Scientist: The target is a sulfur carrier protein from Tatumella: MQIKVNDNVISVESSCPVNRLLHTLSVAVQGTALAVNERIIPASEWAGYRLQENDDVVIFQVIAGG

The starting binder is this antibody Fv: VH: EVQLVQSGAEVKKPGASVKVSCKASGYTFGDYYIHWVRQAPGQGLEWIGYILPGDRLITYRRKFQGRVTMTADTSTSTVYMELSSLRSEDTAVYYCARGSDEGSSPGALEYWGQGTLVTVSS VL: DVQVTQSPSSLSASVGDRVTITCRSSQSMLLFKGDDPLSWYLHKPGKAPQLLIYEASSRASGVPDRFSGSGSGTDFTLTISSLQPEDFATYYCQQADVVTWTFGQGTKVEIK

Predicted starting complex, target first:
């Protein structure tokens, strides 16, 4: 299936969970926020959130408090 | 020893397609990104995209979206890059390159194939 | 997409010179806890590119210590402390972000 990640089209396996996408892309989990179709997906939901055809994923860093 | 061996030179006419192969050896084929990079005469290196064969993750640079297709055959440890609707500007040496598994720099292109010259002429 | 610009586009130098090449990206991207995914390559005609530096400052295996990388965020530098005859080549920086890889336009180092 095709999805968008940070405005780039990528091909992934069907119903790919968000945590698998992040692992495959080697994205650091700590300090990372993620939205799908303009809705923030909390990190606690990433293992259960299954991406669908043409989902628009935005991955960005949040500045840690400090 | 990690090796990437590419198919031989190709001569094509505008509007045709080309399919370049990259046979990998010396490592676990599915676990590493294979990138495609080209260099046109007198130009710099240009990244085309990558494939991660084990996860079937594929990304193309936006410029090539719709003209490039990358596939992998795990039984022969070979990746393919097909570029369609060829133009004279697509004349270049095409390289495959393997990404690093070091975990701290997944974008480093440590191992390179020998290159494949693709010539697109009238 | 991240844009990556090298400076200068070319330079003339003599054996023994100290050479400095800069690489600037349009935005900072960090993949691993502050590691900068910025690499430097050497490329000679008729040969495949060769990795010199990864993670902005780490030398690849077998690369002489006259090559060093520095910088962070959006500004990066490759330094050759004493240019050797085999160092006349074109140098490319390359930055990875989440999904895309971008090469600089290259810096040609020519003999004076």
């Amino acid at each position: 299936m095709q999805i968008k990640v940070n405005d780039n089209v990528i091909s992934v396996e069907s119903s790919c969970p968000v945590n698998r996408l992040l692992h495959t892309l080697s994205v650091a989990v700590q300090g990372t926020a993620l939205a799908v179709n303009e809705r923030i997906i909390p990190a606690s939901e990433w293992a259960g959130y299954r991406l669908q055809e043409n989902d628009d994923v935005v991955i960005f860093q949040v500045i840690a408090g400090g | 020893e990690v090796q990437l061996v590419q198919s031989g030179a190709e001569v094509k006419k505008p509007g045709a397609s080309v399919k370049v192969s990259c046979k990998a050896s010396g490592y676990t084929f599915g676990d590493y990104y294979i990138h495609w990079v080209r260099q046109a005469p007198g130009q710099g290196l240009e990244w085309i995209g990558y494939i991660l064969p084990g996860d079937r993750l594929i990304t193309y640079r936006r410029k090539f979206q719709g003209r490039v297709t990358m596939t992998a055959d795990t039984s022969t440890s070979t990746v393919y890059m097909e570029l369609s609707s060829l133009r004279s500007e697509d004349t270049a040496v095409y390289y495959c390159a393997r990404g690093s598994d070091e975990g701290s720099s997944p974008g480093a292109l440590e191992y390179w194939g020998q290159g494949t010259l693709v010539t697109v002429s009238s | 997409d991240v844009q990556v610009t090298q400076s200068p586009s070319s330079l003339s130098a003599s054996v023994g010179d100290r050479v400095t090449i800069t690489c600037r990206s349009s935005q900072s991207m960090l993949l691993f806890k502050g590691d900068d995914p910025l690499s430097w390559y050497l490329h000679k005609p008729g040969k495949a590119p060769q990795l010199l530096i990864y993670e902005a400052s780490s030398r690849a295996s077998g690369v002489p210590d006259r090559f060093s990388g520095s910088g962070s965020g959006t500004d990066f530098t490759l330094t050759i402390s004493s240019l050797q005859p085999e160092d006349f080549a074109t140098y490319y920086c390359q930055q990875a972000d989440v999904v895309t890889w971008t090469f600089g336009q290259g810096t040609k180092v020519e003999i004076k």

Where do they meet?

Colleague: Numbering sequentially along each chain, the heavy-chain CDR-H2 loop lies against the target strand around Ser11. Both chains reach target Thr24 to Ala28, a helix end and loop, and the light chain extends to target Gln61. All structures and binding effects here are computed and would need experimental confirmation.

Scientist: What does light-chain Val98 to Gln do?

Colleague: This CDR-L3 valine grazes target Val5, Asn6, Leu25, Val27 and Ile59. The mutant ranks worse. It has no reliable pose, but an amide probably suits this mostly hydrophobic patch poorly.

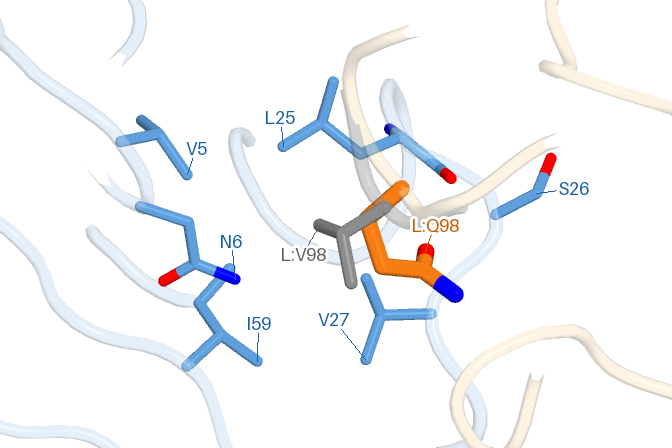
Light-chain Val98 to Gln, with the old side chain gray, the new orange, and target residues including Val5, Leu25 and Ile59 blue. Dashes in these pictures mark polar contacts in a single prediction; only those that persist from model to model count as bonds in the text.

Scientist: And light-chain Val98 to Ile with heavy-chain Gly99 to Glu?

Colleague: The valine borders that patch, while the CDR-H3 glycine has no stable target contact. Predicted affinity is lower. The pose is uncertain, and neither substitution can be blamed alone.

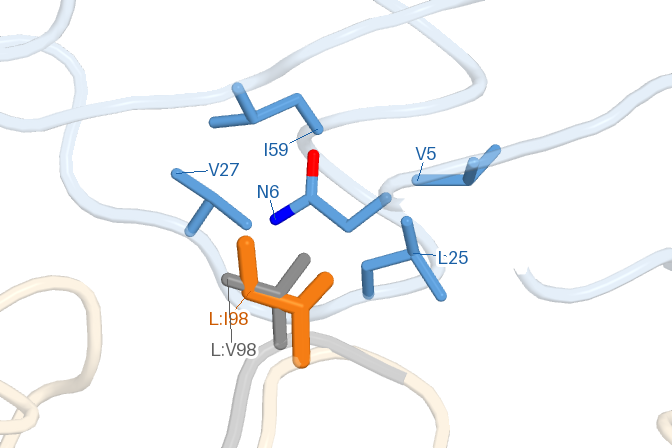
Light-chain Val98 to Ile near target Val5, Leu25 and Ile59.

Scientist: What about light-chain Phe32 to Ser?

Colleague: This CDR-L1 ring rests on target Ser26. The substitution is predicted to diminish binding. No dependable pose emerges, though losing nonpolar surface may be the cost.

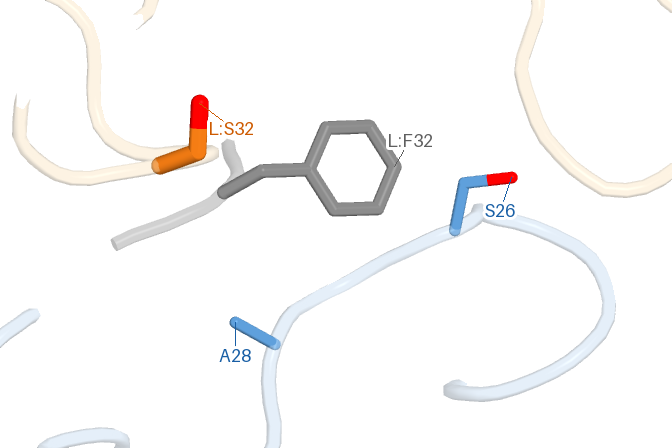
Light-chain Phe32 to Ser beside target Ser26 and Ala28.

Scientist: Heavy-chain Tyr33 to Trp?

Colleague: The CDR-H1 tyrosine hydrogen-bonds to the backbone of target Thr24. Tryptophan is inferior by the score. Its placement is unclear, but a bulkier ring lacking the hydroxyl plausibly cannot keep that bond.

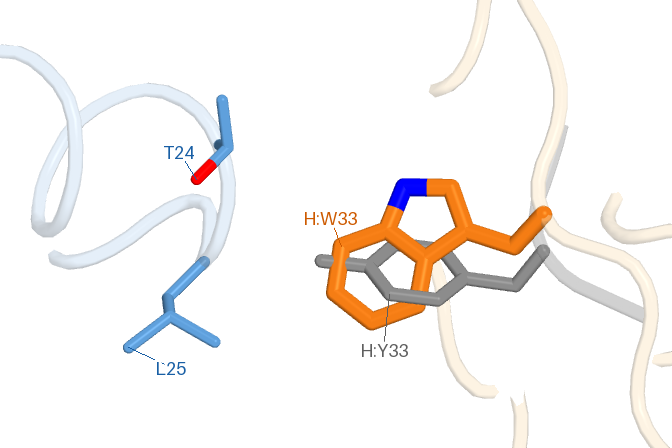
Heavy-chain Tyr33 to Trp beside target Thr24 and Leu25.

Scientist: How about heavy-chain Ile58 to Ser with light-chain Val99 to Gly?

Colleague: The isoleucine shares a backbone hydrogen bond with target Ser11, and the valine sits against target Val5, Asn8 and Leu25. The pair ranks worse, with no settled pose. Both substitutions remove hydrophobic bulk and may loosen their loops, so either could be responsible.

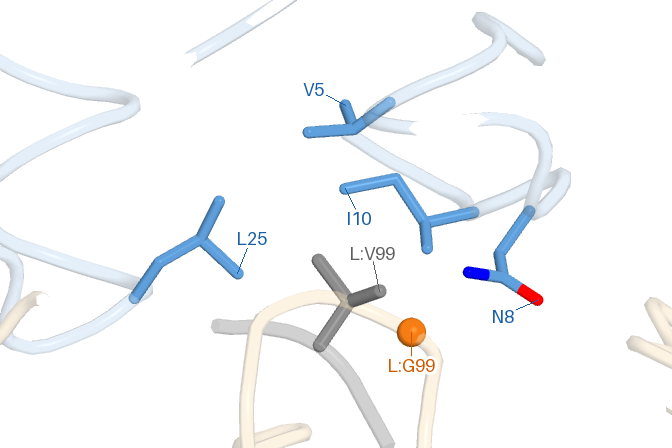
Light-chain Val99 to Gly near target Val5, Asn8, Ile10 and Leu25.

Scientist: What happens with heavy-chain Arg56 to Met?

Colleague: This CDR-H2 arginine only brushes target Ser11 and Val12. Predicted affinity is essentially unchanged, so the starting design remains the template. Methionine brushes the same residues, suggesting that the charge contributes little in this setting.

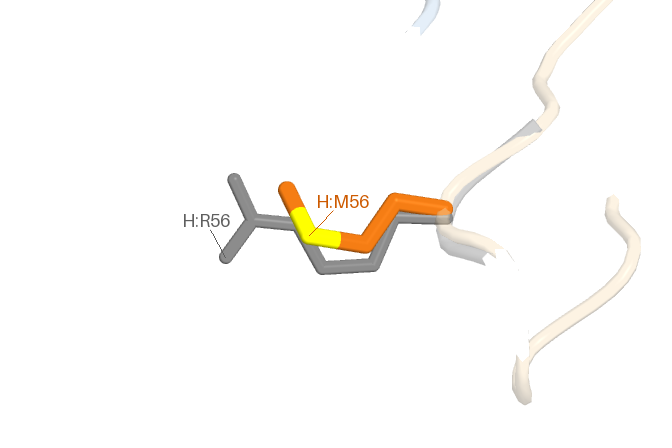
Heavy-chain Arg56 to Met, with no target residue close enough to draw.

Scientist: And next door, heavy-chain Leu57 to Ile?

Colleague: The leucine nestles against target Thr24 and Leu25. This mutant ranks worse. It cannot be placed reliably, but branching nearer the backbone may spoil the fit.

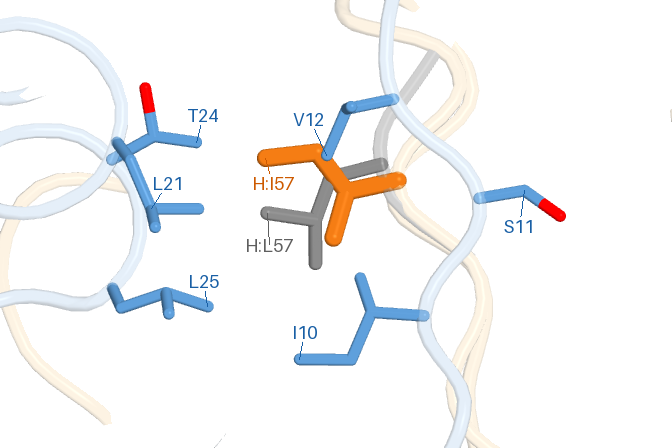
Heavy-chain Leu57 to Ile among target Ile10, Val12, Thr24 and Leu25.

Scientist: What about light-chain Phe32 to Leu?

Colleague: This again replaces the ring lying on target Ser26. The mutant ranks better and becomes the template. Leucine only skims target Leu25, Ser26 and Ala28, but light-chain Lys33 now packs against target Ser26 and Val27, and light-chain Leu30 against target Gln61. A smaller residue that is still hydrophobic may let the loop settle closer.

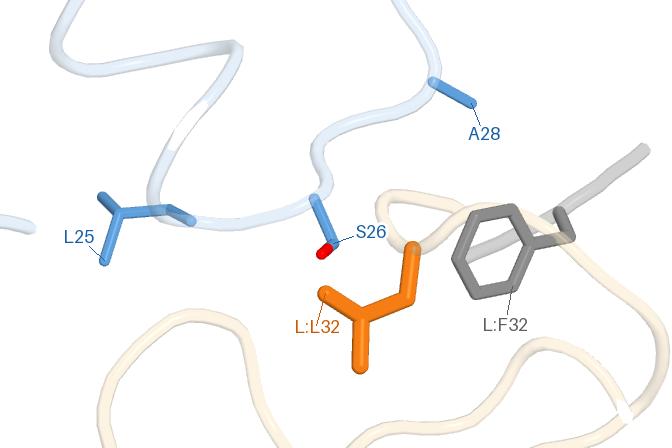
Light-chain Phe32 to Leu near target Leu25, Ser26 and Ala28, with the old binder overlaid on the new pose.

Scientist: Light-chain Leu30 to Asp together with light-chain Val98 to Ile?

Colleague: In this template, the leucine contacts target Gln61 and the valine target Leu25. The pair is predicted to boost binding, and both are carried forward. Aspartate stays against Gln61, isoleucine meets target Ile59, and light-chain Leu32 closes on target Ser26. Isoleucine may fill the hydrophobic patch better, but it also appeared in a losing pair, and neither substitution is isolated.

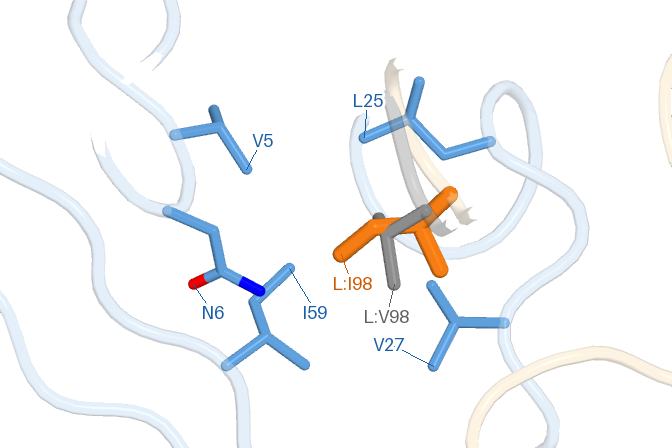
Light-chain Val98 to Ile near target Leu25, Val27 and Ile59.

Scientist: How does heavy-chain Ile58 to Glu fare with light-chain Leu31 to Val?

Colleague: The isoleucine has its backbone bond to target Ser11. The leucine bonds backbone to backbone with target Ala28 and lies across target Ile59, Phe60 and Gln61. Predicted affinity is far lower. Glutamate keeps the Ser11 bond and adds packing there, whereas valine retains only Gln61. Light-chain Leu32 also loosens from target Ser26, although some contacts form elsewhere. The shorter valine is a plausible cause, but glutamate may contribute.

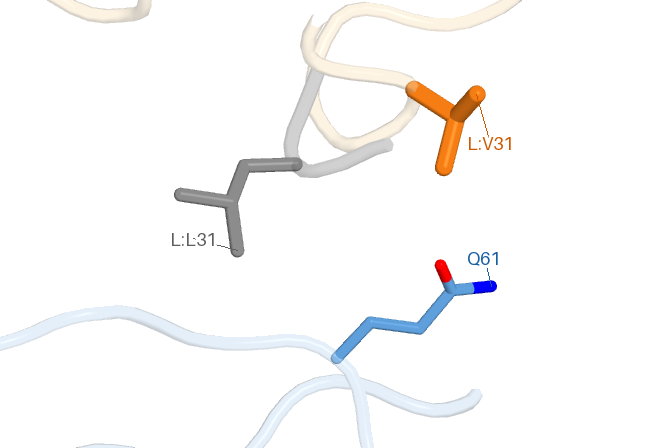
Light-chain Leu31 to Val beside target Gln61, with the old binder overlaid on the new pose.

Scientist: And heavy-chain Ile58 to Trp?

Colleague: Isoleucine holds target Ser11 through its backbone alone. Tryptophan is far superior by the score and joins the template. It keeps that bond while adding packing and further hydrogen bonding to Ser11. Heavy-chain Arg56 now engages target Glu13 through a backbone bond, packing and a salt bridge. This longer grip along the strand apparently outweighs losing the salt bridge from heavy-chain Asp55 to target Arg20 and the packing of light-chain Leu32 against target Ser26.

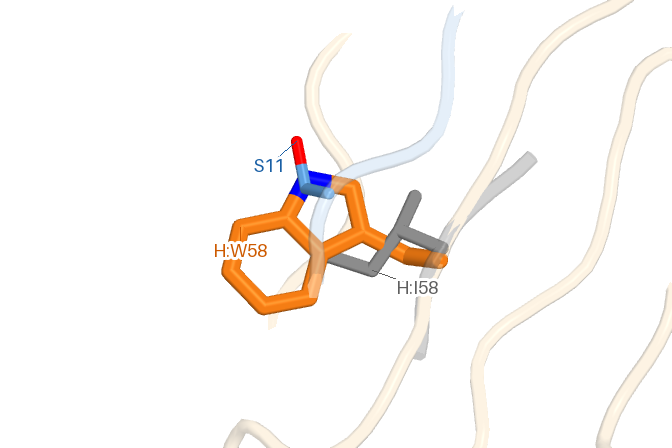
Heavy-chain Ile58 to Trp beside target Ser11.

Scientist: What does light-chain Leu32 to Asn do?

Colleague: The leucine makes only glancing contact with target Leu25, Ser26 and Ala28. The mutant ranks far worse. Asparagine just reaches Ala28, and heavy-chain Arg62 loses its hydrogen bond to target Asn8. As with serine, a polar residue here may support the loop poorly.

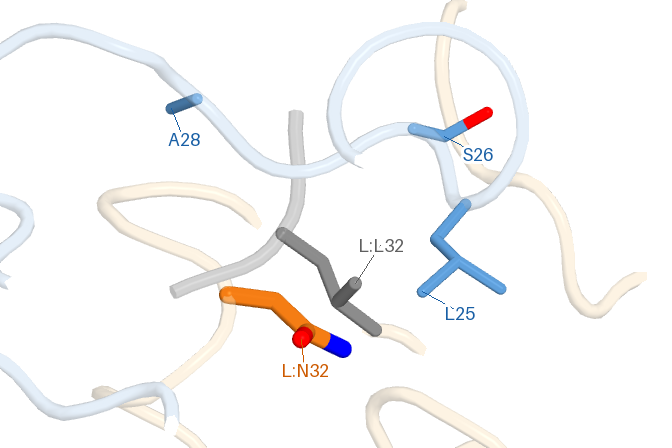
Light-chain Leu32 to Asn near target Leu25, Ser26 and Ala28.

Scientist: Light-chain Asp30 to Phe?

Colleague: The aspartate now only grazes target Gln61. Predicted affinity is lower with phenylalanine. The ring leans on Gln61, but heavy-chain Arg56 loses its packing and salt bridge with target Glu13, and heavy-chain Glu102 its hydrogen bond to target Thr24. Bulk at this edge may shift the whole binder.

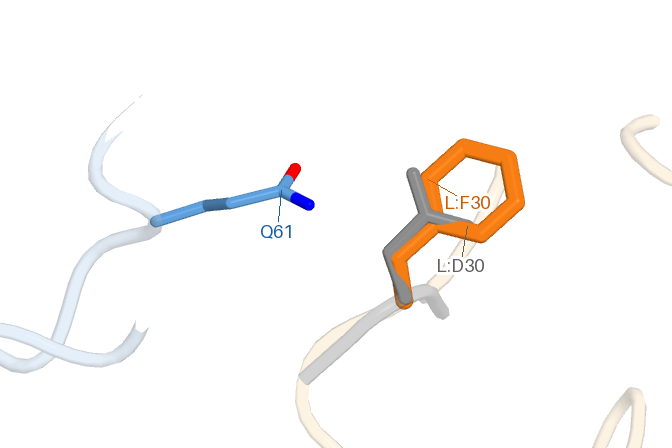
Light-chain Asp30 to Phe beside target Gln61.

Scientist: What about heavy-chain Arg56 to Asn?

Colleague: Arginine now holds target Glu13 by both backbone and side chain. The substitution is predicted to diminish binding greatly. Asparagine makes a backbone hydrogen bond with target Ser11 instead. Packing on target Val12 and His23 is lost, although heavy-chain Asp55 regains target Arg20 and heavy-chain Trp58 reaches target Gln2. Methionine was tolerated before Glu13 was engaged, so arginine probably matters once it has that partner.

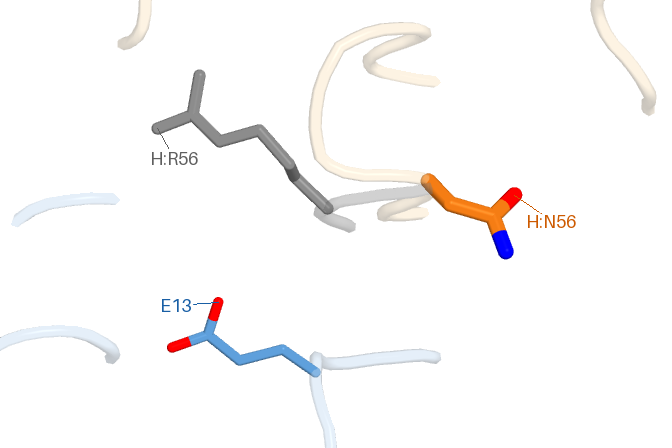
Heavy-chain Arg56 to Asn beside target Glu13.

Scientist: And heavy-chain Leu57 to Phe?

Colleague: Leucine sits between target Val12, Thr24 and Leu25. The mutant is inferior by the score. The ring keeps those contacts and adds target Ile10, and heavy-chain Ser105 bonds to target Ser26, but heavy-chain Arg56 lets go of target Glu13. The larger side chain may push its neighbor out of position.

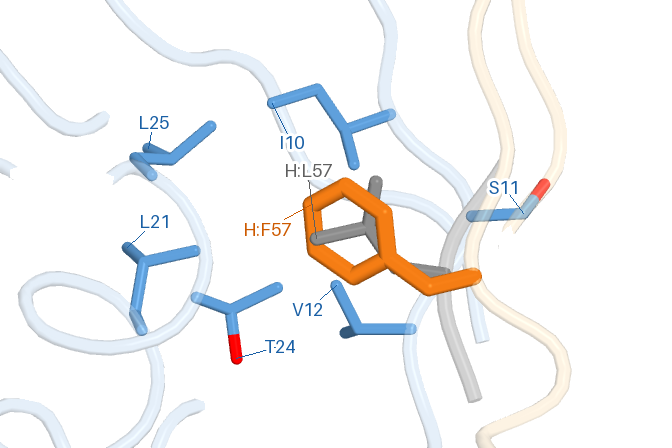
Heavy-chain Leu57 to Phe among target Ile10, Val12, Thr24 and Leu25.

Scientist: Heavy-chain Glu102 to Ser?

Colleague: This CDR-H3 glutamate lies against target His23 and Thr24, hydrogen-bonding to the latter. Serine ranks worse. It scarcely reaches either residue, presumably being too short, and heavy-chain Arg56 loses its salt bridge and packing with target Glu13.

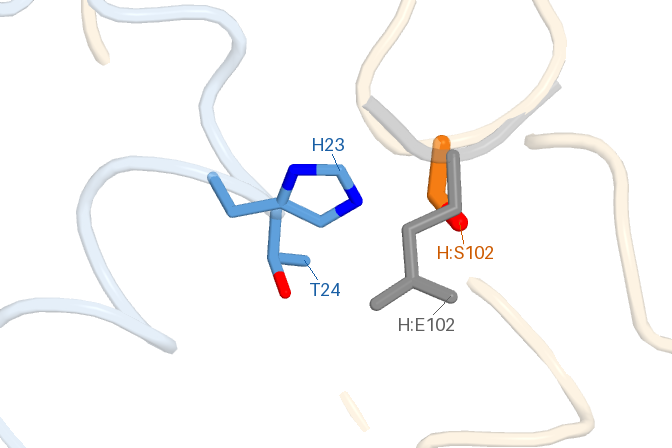
Heavy-chain Glu102 to Ser near target His23 and Thr24.

Scientist: Which design is best overall?

Colleague: The one combining heavy-chain Ile58 to Trp with light-chain Leu30 to Asp, Phe32 to Leu and Val98 to Ile. It ranks far better than the start, and its interface is confidently predicted: VH: EVQLVQSGAEVKKPGASVKVSCKASGYTFGDYYIHWVRQAPGQGLEWIGYILPGDRLWTYRRKFQGRVTMTADTSTSTVYMELSSLRSEDTAVYYCARGSDEGSSPGALEYWGQGTLVTVSS VL: DVQVTQSPSSLSASVGDRVTITCRSSQSMDLLKGDDPLSWYLHKPGKAPQLLIYEASSRASGVPDRFSGSGSGTDFTLTISSLQPEDFATYYCQQADIVTWTFGQGTKVEIK

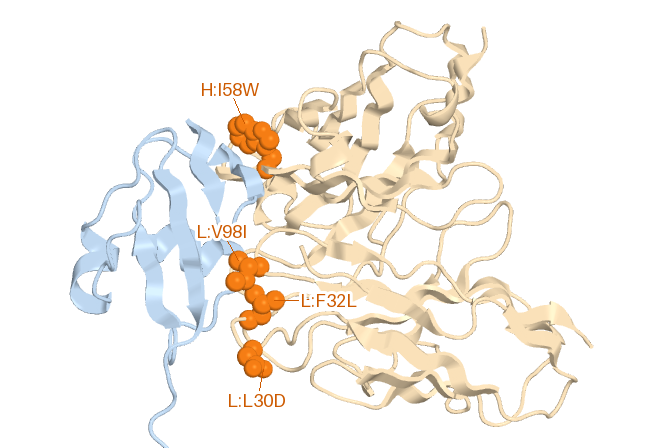
The final complex, with the target pale blue, the binder pale orange and side chains that differ from the start as orange spheres.

Scientist: So what does this target want from a binder?

Colleague: On the heavy chain, the predictions favor backbone pairing along the target strand, with Trp58 at target Ser11 and a long, positive Arg56 at target Glu13. Heavy-chain Leu57 fits between strand and helix, while heavy-chain Tyr33 and Glu102 hydrogen-bond to target Thr24.

On the light chain, they favor a medium-sized hydrophobic residue at position 32, flanked by Leu31 and Lys33, whose backbones bond to the target loop. Light-chain Ile98 and Val99 cover the nonpolar patch around target Val5, Leu25 and Ile59, though the evidence for light-chain positions 31, 98 and 99 comes mostly from paired substitutions.

The predictions argue against polar residues at light-chain 32 and 98, phenylalanine at light-chain 30, a differently shaped side chain at heavy-chain 33 or 57, and a short one at heavy-chain 56 or 102. They also disfavor extra local packing that costs the salt bridge to target Glu13.